User: A phenylalanine on a strand of the phage head closure protein from Bacillaceae sits against a helical minibinder, and I want to understand the interface around it.

Target: MYEEFPHTITFQKFEQIPNGGGGFKKEWVDAITDCEAFVDSLTGKEYYQAQQLENPVEYNVYFPYREDVKNDMRIIWKDRNDRVLVIQSPPIDQGGQGEILCFKCRSGENIC

Starting binder: HPMSARDRERARLEREAAYHARQMEKYRDIQRANAQGSGEYLRAYRIYRGHVHALVDALQQLGALN

Reply: All structures and outcomes here come from computation, and none from laboratory measurement. Each design mutates the running best, initially the starting binder, and is compared with it.

User: Binder Leu62, on the second helix, rests against target Gln97. What does Leu62 to His do?

Reply: It is expected to hurt, so leucine stays. The model cannot place this design reliably, which leaves the reason uncertain.

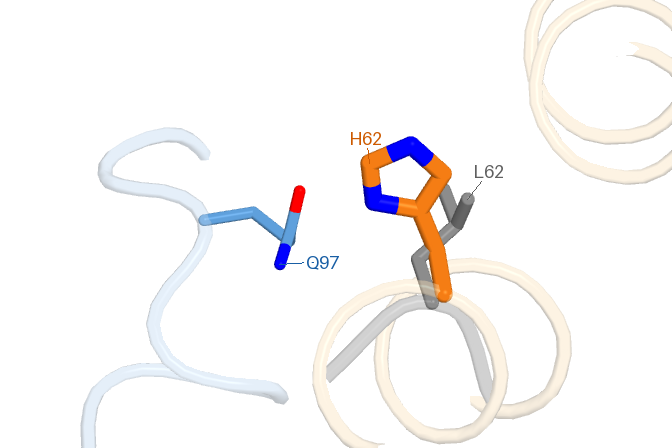
Leu62 to His, overlaid on the earlier pose near target Gln97, with the old side chain gray, the new one orange and target residues blue. Each close-up shows one of several predicted models, with close polar atoms joined by dashes; the text follows the consensus of the predictions, so the two can differ.

User: Its neighbour Gly63 only grazes target Gly95 and Gln97. What about Gly63 to Arg?

Reply: This design is less likely to bind, by the model, and glycine is kept. Again there is no dependable pose to explain why.

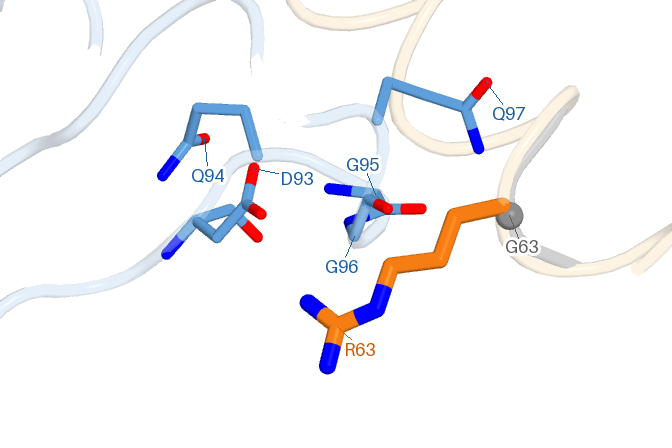
Gly63 to Arg, overlaid on the earlier pose beside target Asp93 through Gln97.

User: On the first helix, Ala21 has no consistent contact with the target. What happens with Ala21 to Arg?

Reply: The modelled interaction gets stronger, making this the running best. Arginine lies against target Glu4 and forms salt bridges with Glu4 and Glu99, while binder Val52 gains contact with target Tyr62. A long, positive side chain probably reaches acidic groups that alanine cannot.

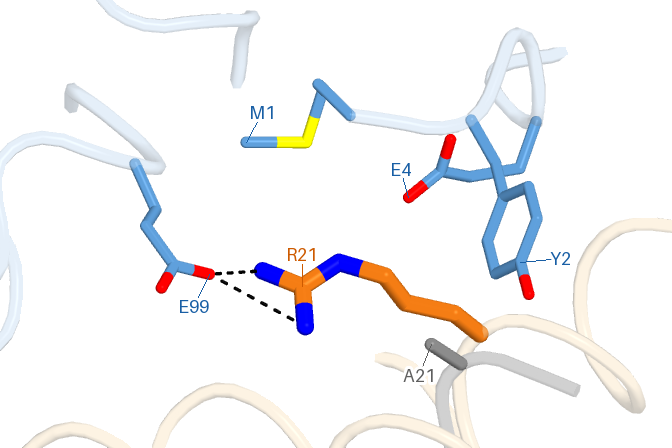
Ala21 to Arg, with target Tyr2, Glu4 and Glu99.

User: Binder Glu25 sits near target Glu4 without steadily touching it. And Glu25 to Arg?

Reply: That is expected to help, and it is carried forward. Arg25 meets target Glu4 in a salt bridge, so the likely benefit is that repulsion between like charges gives way to a favorable contact.

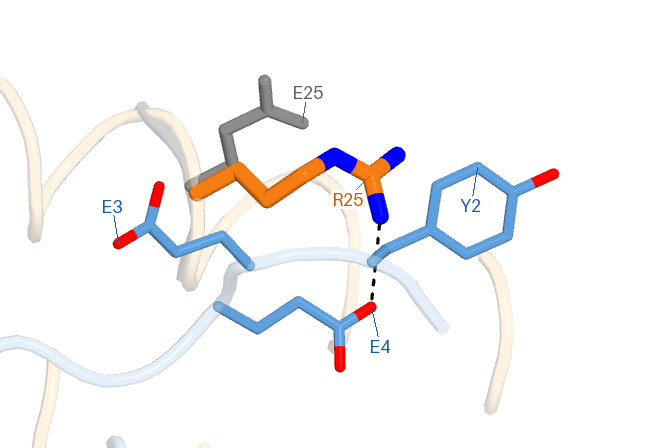
Glu25 to Arg, with target Tyr2, Glu3 and Glu4.

User: Arg49, on the second helix, touches target Phe38, forms a salt bridge with Asp40 and hydrogen-bonds to the Ser41 backbone. How does Arg49 to Lys fare?

Reply: The modelled interaction gets weaker, so arginine remains. Lysine keeps the Phe38 contact and the salt bridge but loses the backbone bond. Binder Arg21 also lets go of target Glu4, and binder Arg28 of target Glu3, so the cost may be spread across the interface.

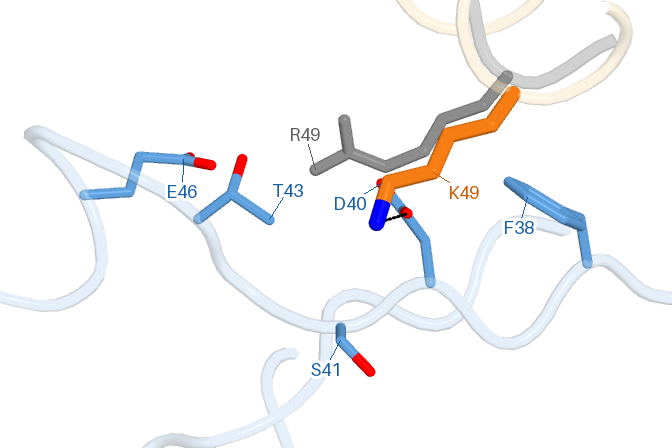
Arg49 to Lys, with target Phe38, Asp40 and Ser41.

User: Binder Gln60 hydrogen-bonds to the backbone of target Gly95. What comes of Gln60 to Glu?

Reply: The design is about as likely to bind, by the model, and glutamine stays. Glutamate keeps the bond and settles against Gly95, while binder Arg32 gains a hydrogen bond to the backbone of target Phe5. These additions bring no evident advantage.

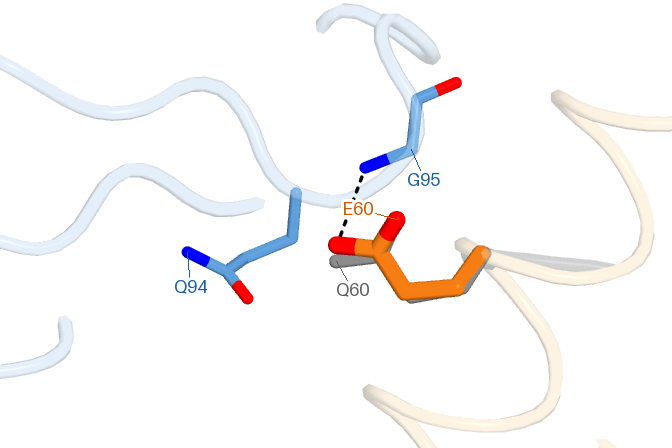
Gln60 to Glu, with target Gln94 and Gly95.

User: Binder Arg21 pairs with target Glu4 and Glu99. What about Arg21 to Ile?

Reply: It is expected to hurt greatly, and arginine is retained. Isoleucine touches target Tyr2 and Glu4 but cannot form salt bridges. Elsewhere, binder Met24 gains contact with Glu4, and binder Gln60 loses its bond to target Gly95. Nonpolar bulk seems a poor substitute for positive charge in this acidic patch.

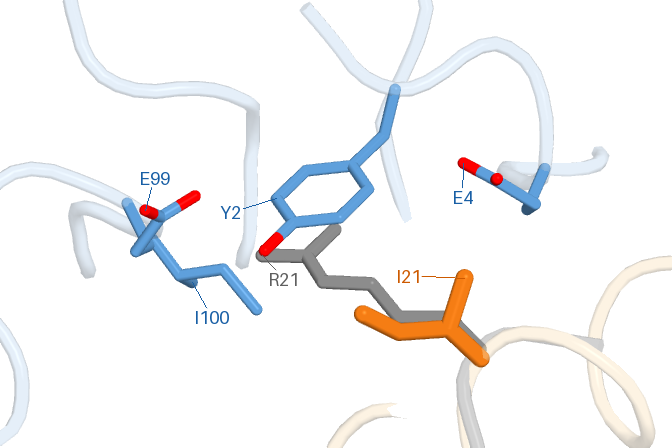
Arg21 to Ile, with target Tyr2, Glu4, Glu99 and Ile100.

User: Val56, on the second helix, nestles against target Tyr62 and Gln94. What does Val56 to Ala do?

Reply: The modelled interaction gets much weaker, so valine stays. Alanine reaches Gln94 but not Tyr62. Also lost are the binder's Arg21 salt bridge to target Glu4, its Leu59 contact with target Ile100 and its Gln60 bond to target Gly95. Valine's bulk probably helps seat the whole helix.

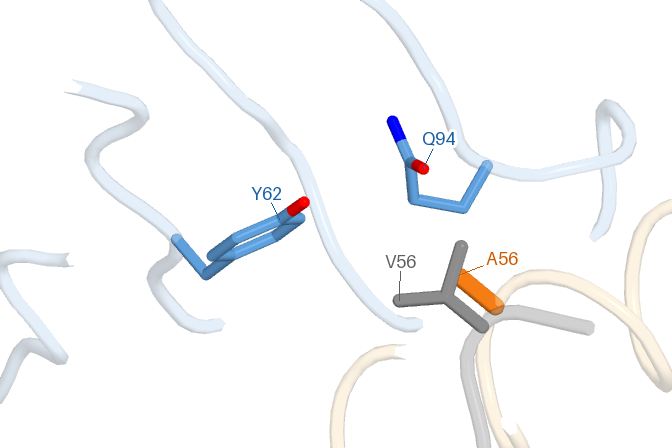
Val56 to Ala, with target Tyr62 and Gln94.

User: Binder Tyr48 lies against target Pro6 and Phe38 and hydrogen-bonds to the Glu4 backbone. And Tyr48 to Leu?

Reply: Little change is expected, and tyrosine is kept. Leucine holds only the Pro6 contact, while binder Gln60 gains a hydrogen bond to target Gln94. A sizeable nonpolar side chain can apparently serve here without the hydroxyl.

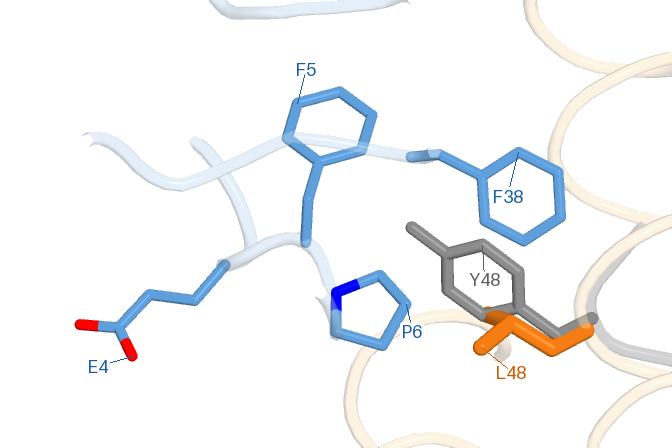
Tyr48 to Leu, with target Glu4, Phe5, Pro6 and Phe38.

User: Binder Leu59 sits among target Gln94, Gln97 and Ile100. What follows from Leu59 to Gln?

Reply: By the model, this design is far less likely to bind, so leucine remains. Glutamine still touches Gln94 and Gln97 but loses Ile100. New hydrogen bonds, from it to target Glu99 and from binder Gln60 to target Gln94, seemingly cannot replace that hydrophobic contact.

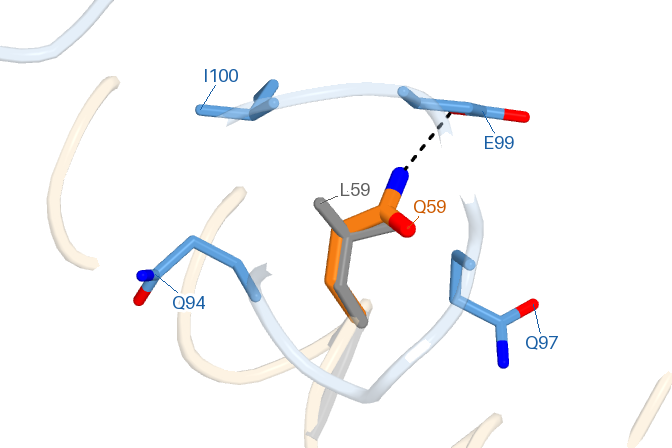
Leu59 to Gln, with target Gln94, Gln97, Glu99 and Ile100.

User: Arg28, on the first helix, runs along target Glu3 through Pro6 and hydrogen-bonds to the Phe5 backbone. What about Arg28 to His?

Reply: The design is more likely to bind, by the model, and becomes the running best. Histidine touches target Pro6 and hydrogen-bonds to the Glu3 backbone, while binder Arg21 loses its hold on target Glu4. A compact ring may suit this loop, but the contacts do not clearly explain the gain.

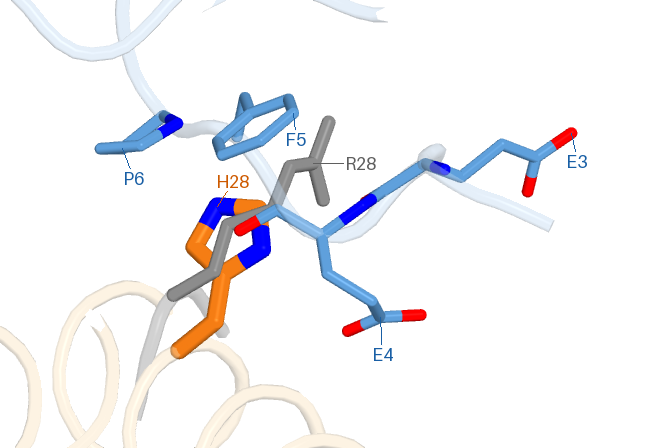
Arg28 to His, with target Glu3 through Pro6.

User: A turn further along, Gln31 makes no lasting target contact. How does Gln31 to Met fare?

Reply: It is expected to help, and it joins the running best. Methionine reaches target Pro6, and its flexible, nonpolar side chain plausibly covers more of the proline ring.

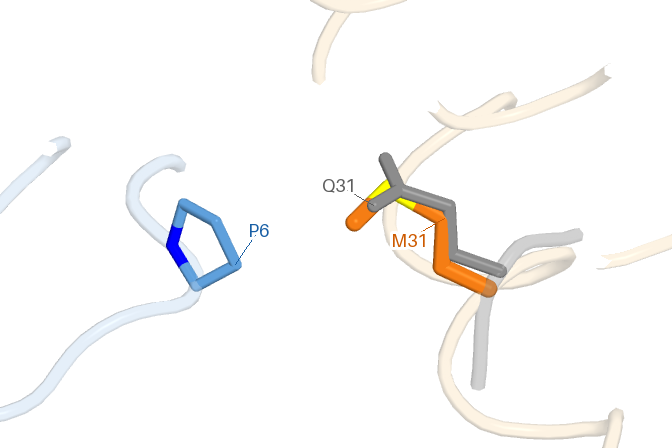
Gln31 to Met, with target Pro6.

User: Binder Tyr48 now touches target Glu4, Pro6 and Phe38, still with its backbone bond. What does Tyr48 to Asp do?

Reply: The modelled interaction gets far weaker, and tyrosine stays. Aspartate scarcely reaches Pro6 or Phe38. It probably leaves a gap and puts a charge beside nonpolar rings, where shedding water is costly.

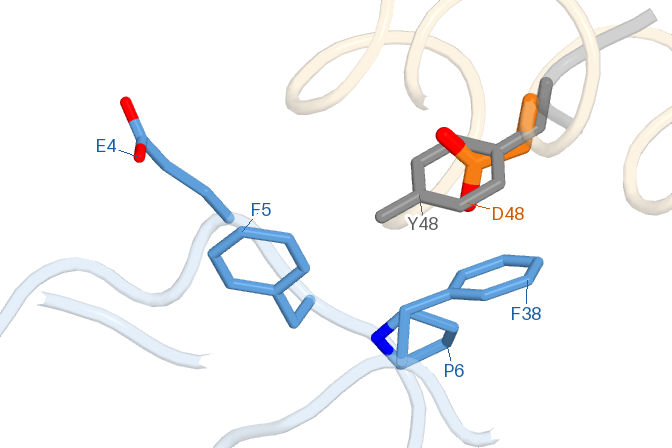
Tyr48 to Asp, with target Glu4, Phe5, Pro6 and Phe38.

User: Binder Arg49 still engages target Phe38, Asp40 and Ser41. What about Arg49 to Asn?

Reply: That mutation is expected to hurt and is not kept. Asparagine touches only Phe38. Losing the salt bridge and backbone bond may contribute, though this design alone cannot establish the cause.

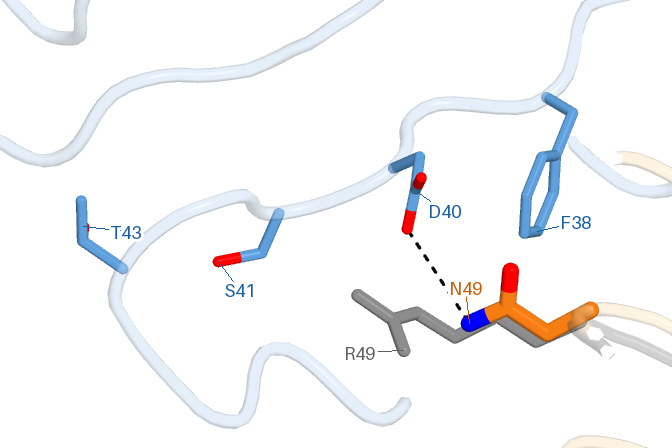
Arg49 to Asn, with target Phe38, Asp40, Ser41 and Thr43.

User: And Arg49 to Thr, starting from those same contacts?

Reply: The modelled interaction is about as strong, and the running best keeps arginine. Threonine also touches only target Phe38, so the missing polar bonds cannot by themselves explain the lysine and asparagine results. Perhaps its methyl group suits the ring well enough to compensate.

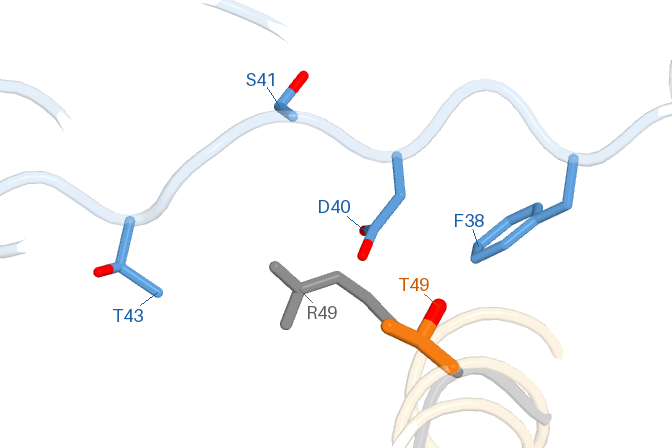
Arg49 to Thr, with target Phe38, Asp40, Ser41 and Thr43.

User: Binder Arg25 lies against target Glu4, with a salt bridge and a backbone hydrogen bond. What happens with Arg25 to His?

Reply: It is expected to make little difference, so arginine stays. Histidine still touches Glu4 and hydrogen-bonds to it. This suggests that the earlier gain comes from replacing the acid with a compatible partner, with or without a salt bridge.

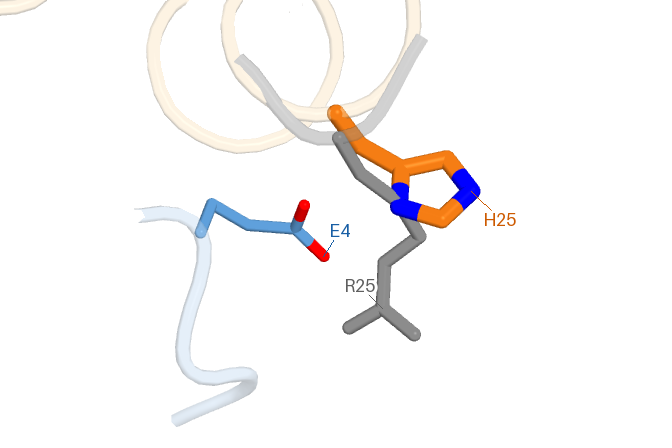
Arg25 to His, with target Glu4.

User: Returning to binder Tyr48, against target Glu4, Pro6 and Phe38, what about Tyr48 to Val?

Reply: The model makes this design less likely to bind, and tyrosine remains. Valine touches Pro6 and Phe38 but loses Glu4, although binder Arg21 and Met24 pick up contacts with that glutamate. Since leucine is tolerated in an earlier design without the backbone bond, valine's smaller size or lower helix preference may be responsible.

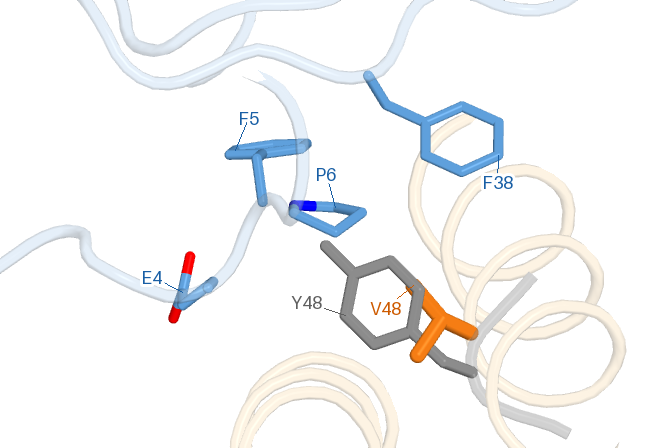
Tyr48 to Val, with target Glu4, Phe5, Pro6 and Phe38.

User: Binder Leu59 still meets target Gln94, Gln97 and Ile100. What does Leu59 to Ile do?

Reply: The modelled interaction weakens, so leucine is kept. Isoleucine touches the same residues, so the contacts offer no explanation. Branching nearer the backbone may fit less well.

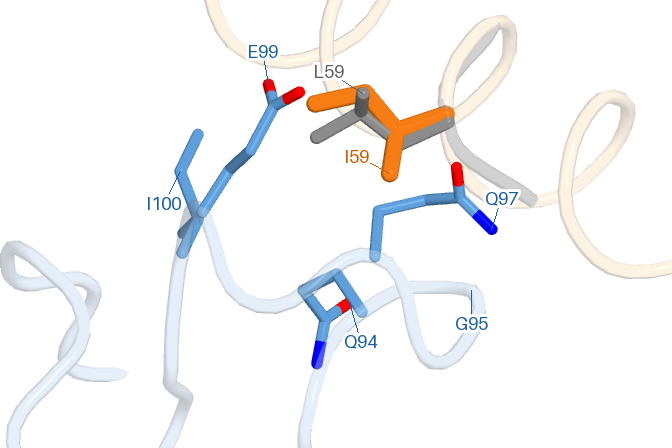
Leu59 to Ile, with target Gln94, Gln97 and Ile100.

User: Which design is best overall, and what does this target want from a binder?

Reply: The best combines Ala21 to Arg, Glu25 to Arg, Arg28 to His and Gln31 to Met. By the model, it is far more likely to bind than the starting binder, and its interface is confidently predicted.

Its sequence: HPMSARDRERARLEREAAYHRRQMRKYHDIMRANAQGSGEYLRAYRIYRGHVHALVDALQQLGALN

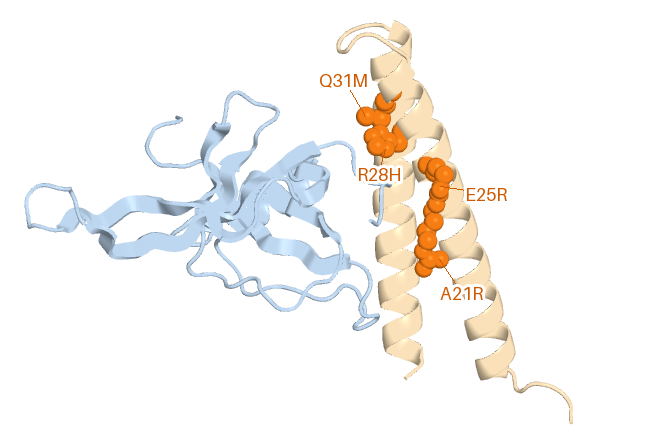
The final complex, with the target pale blue, the binder pale orange and side chains that differ from the start as orange spheres.

On the binder's first helix, the predictions favor arginine at 21, facing target Glu99, and arginine or histidine at 25, facing target Glu4. They also favor histidine at 28 and methionine at 31, both against target Pro6.

On the second helix, they favor tyrosine or leucine at 48 beside target Pro6, valine at 56 against target Tyr62, and leucine at 59 against target Ile100. At 49, next to target Phe38, arginine and threonine fare alike, ahead of lysine and asparagine. Position 60 accepts glutamine or glutamate.

The largest predicted penalties come from trading the charge at 21 for isoleucine, shrinking 56 to alanine, or putting aspartate at 48 or glutamine at 59. The predictions also argue against valine at 48, isoleucine at 59 and, for less certain reasons, histidine at 62 and arginine at 63.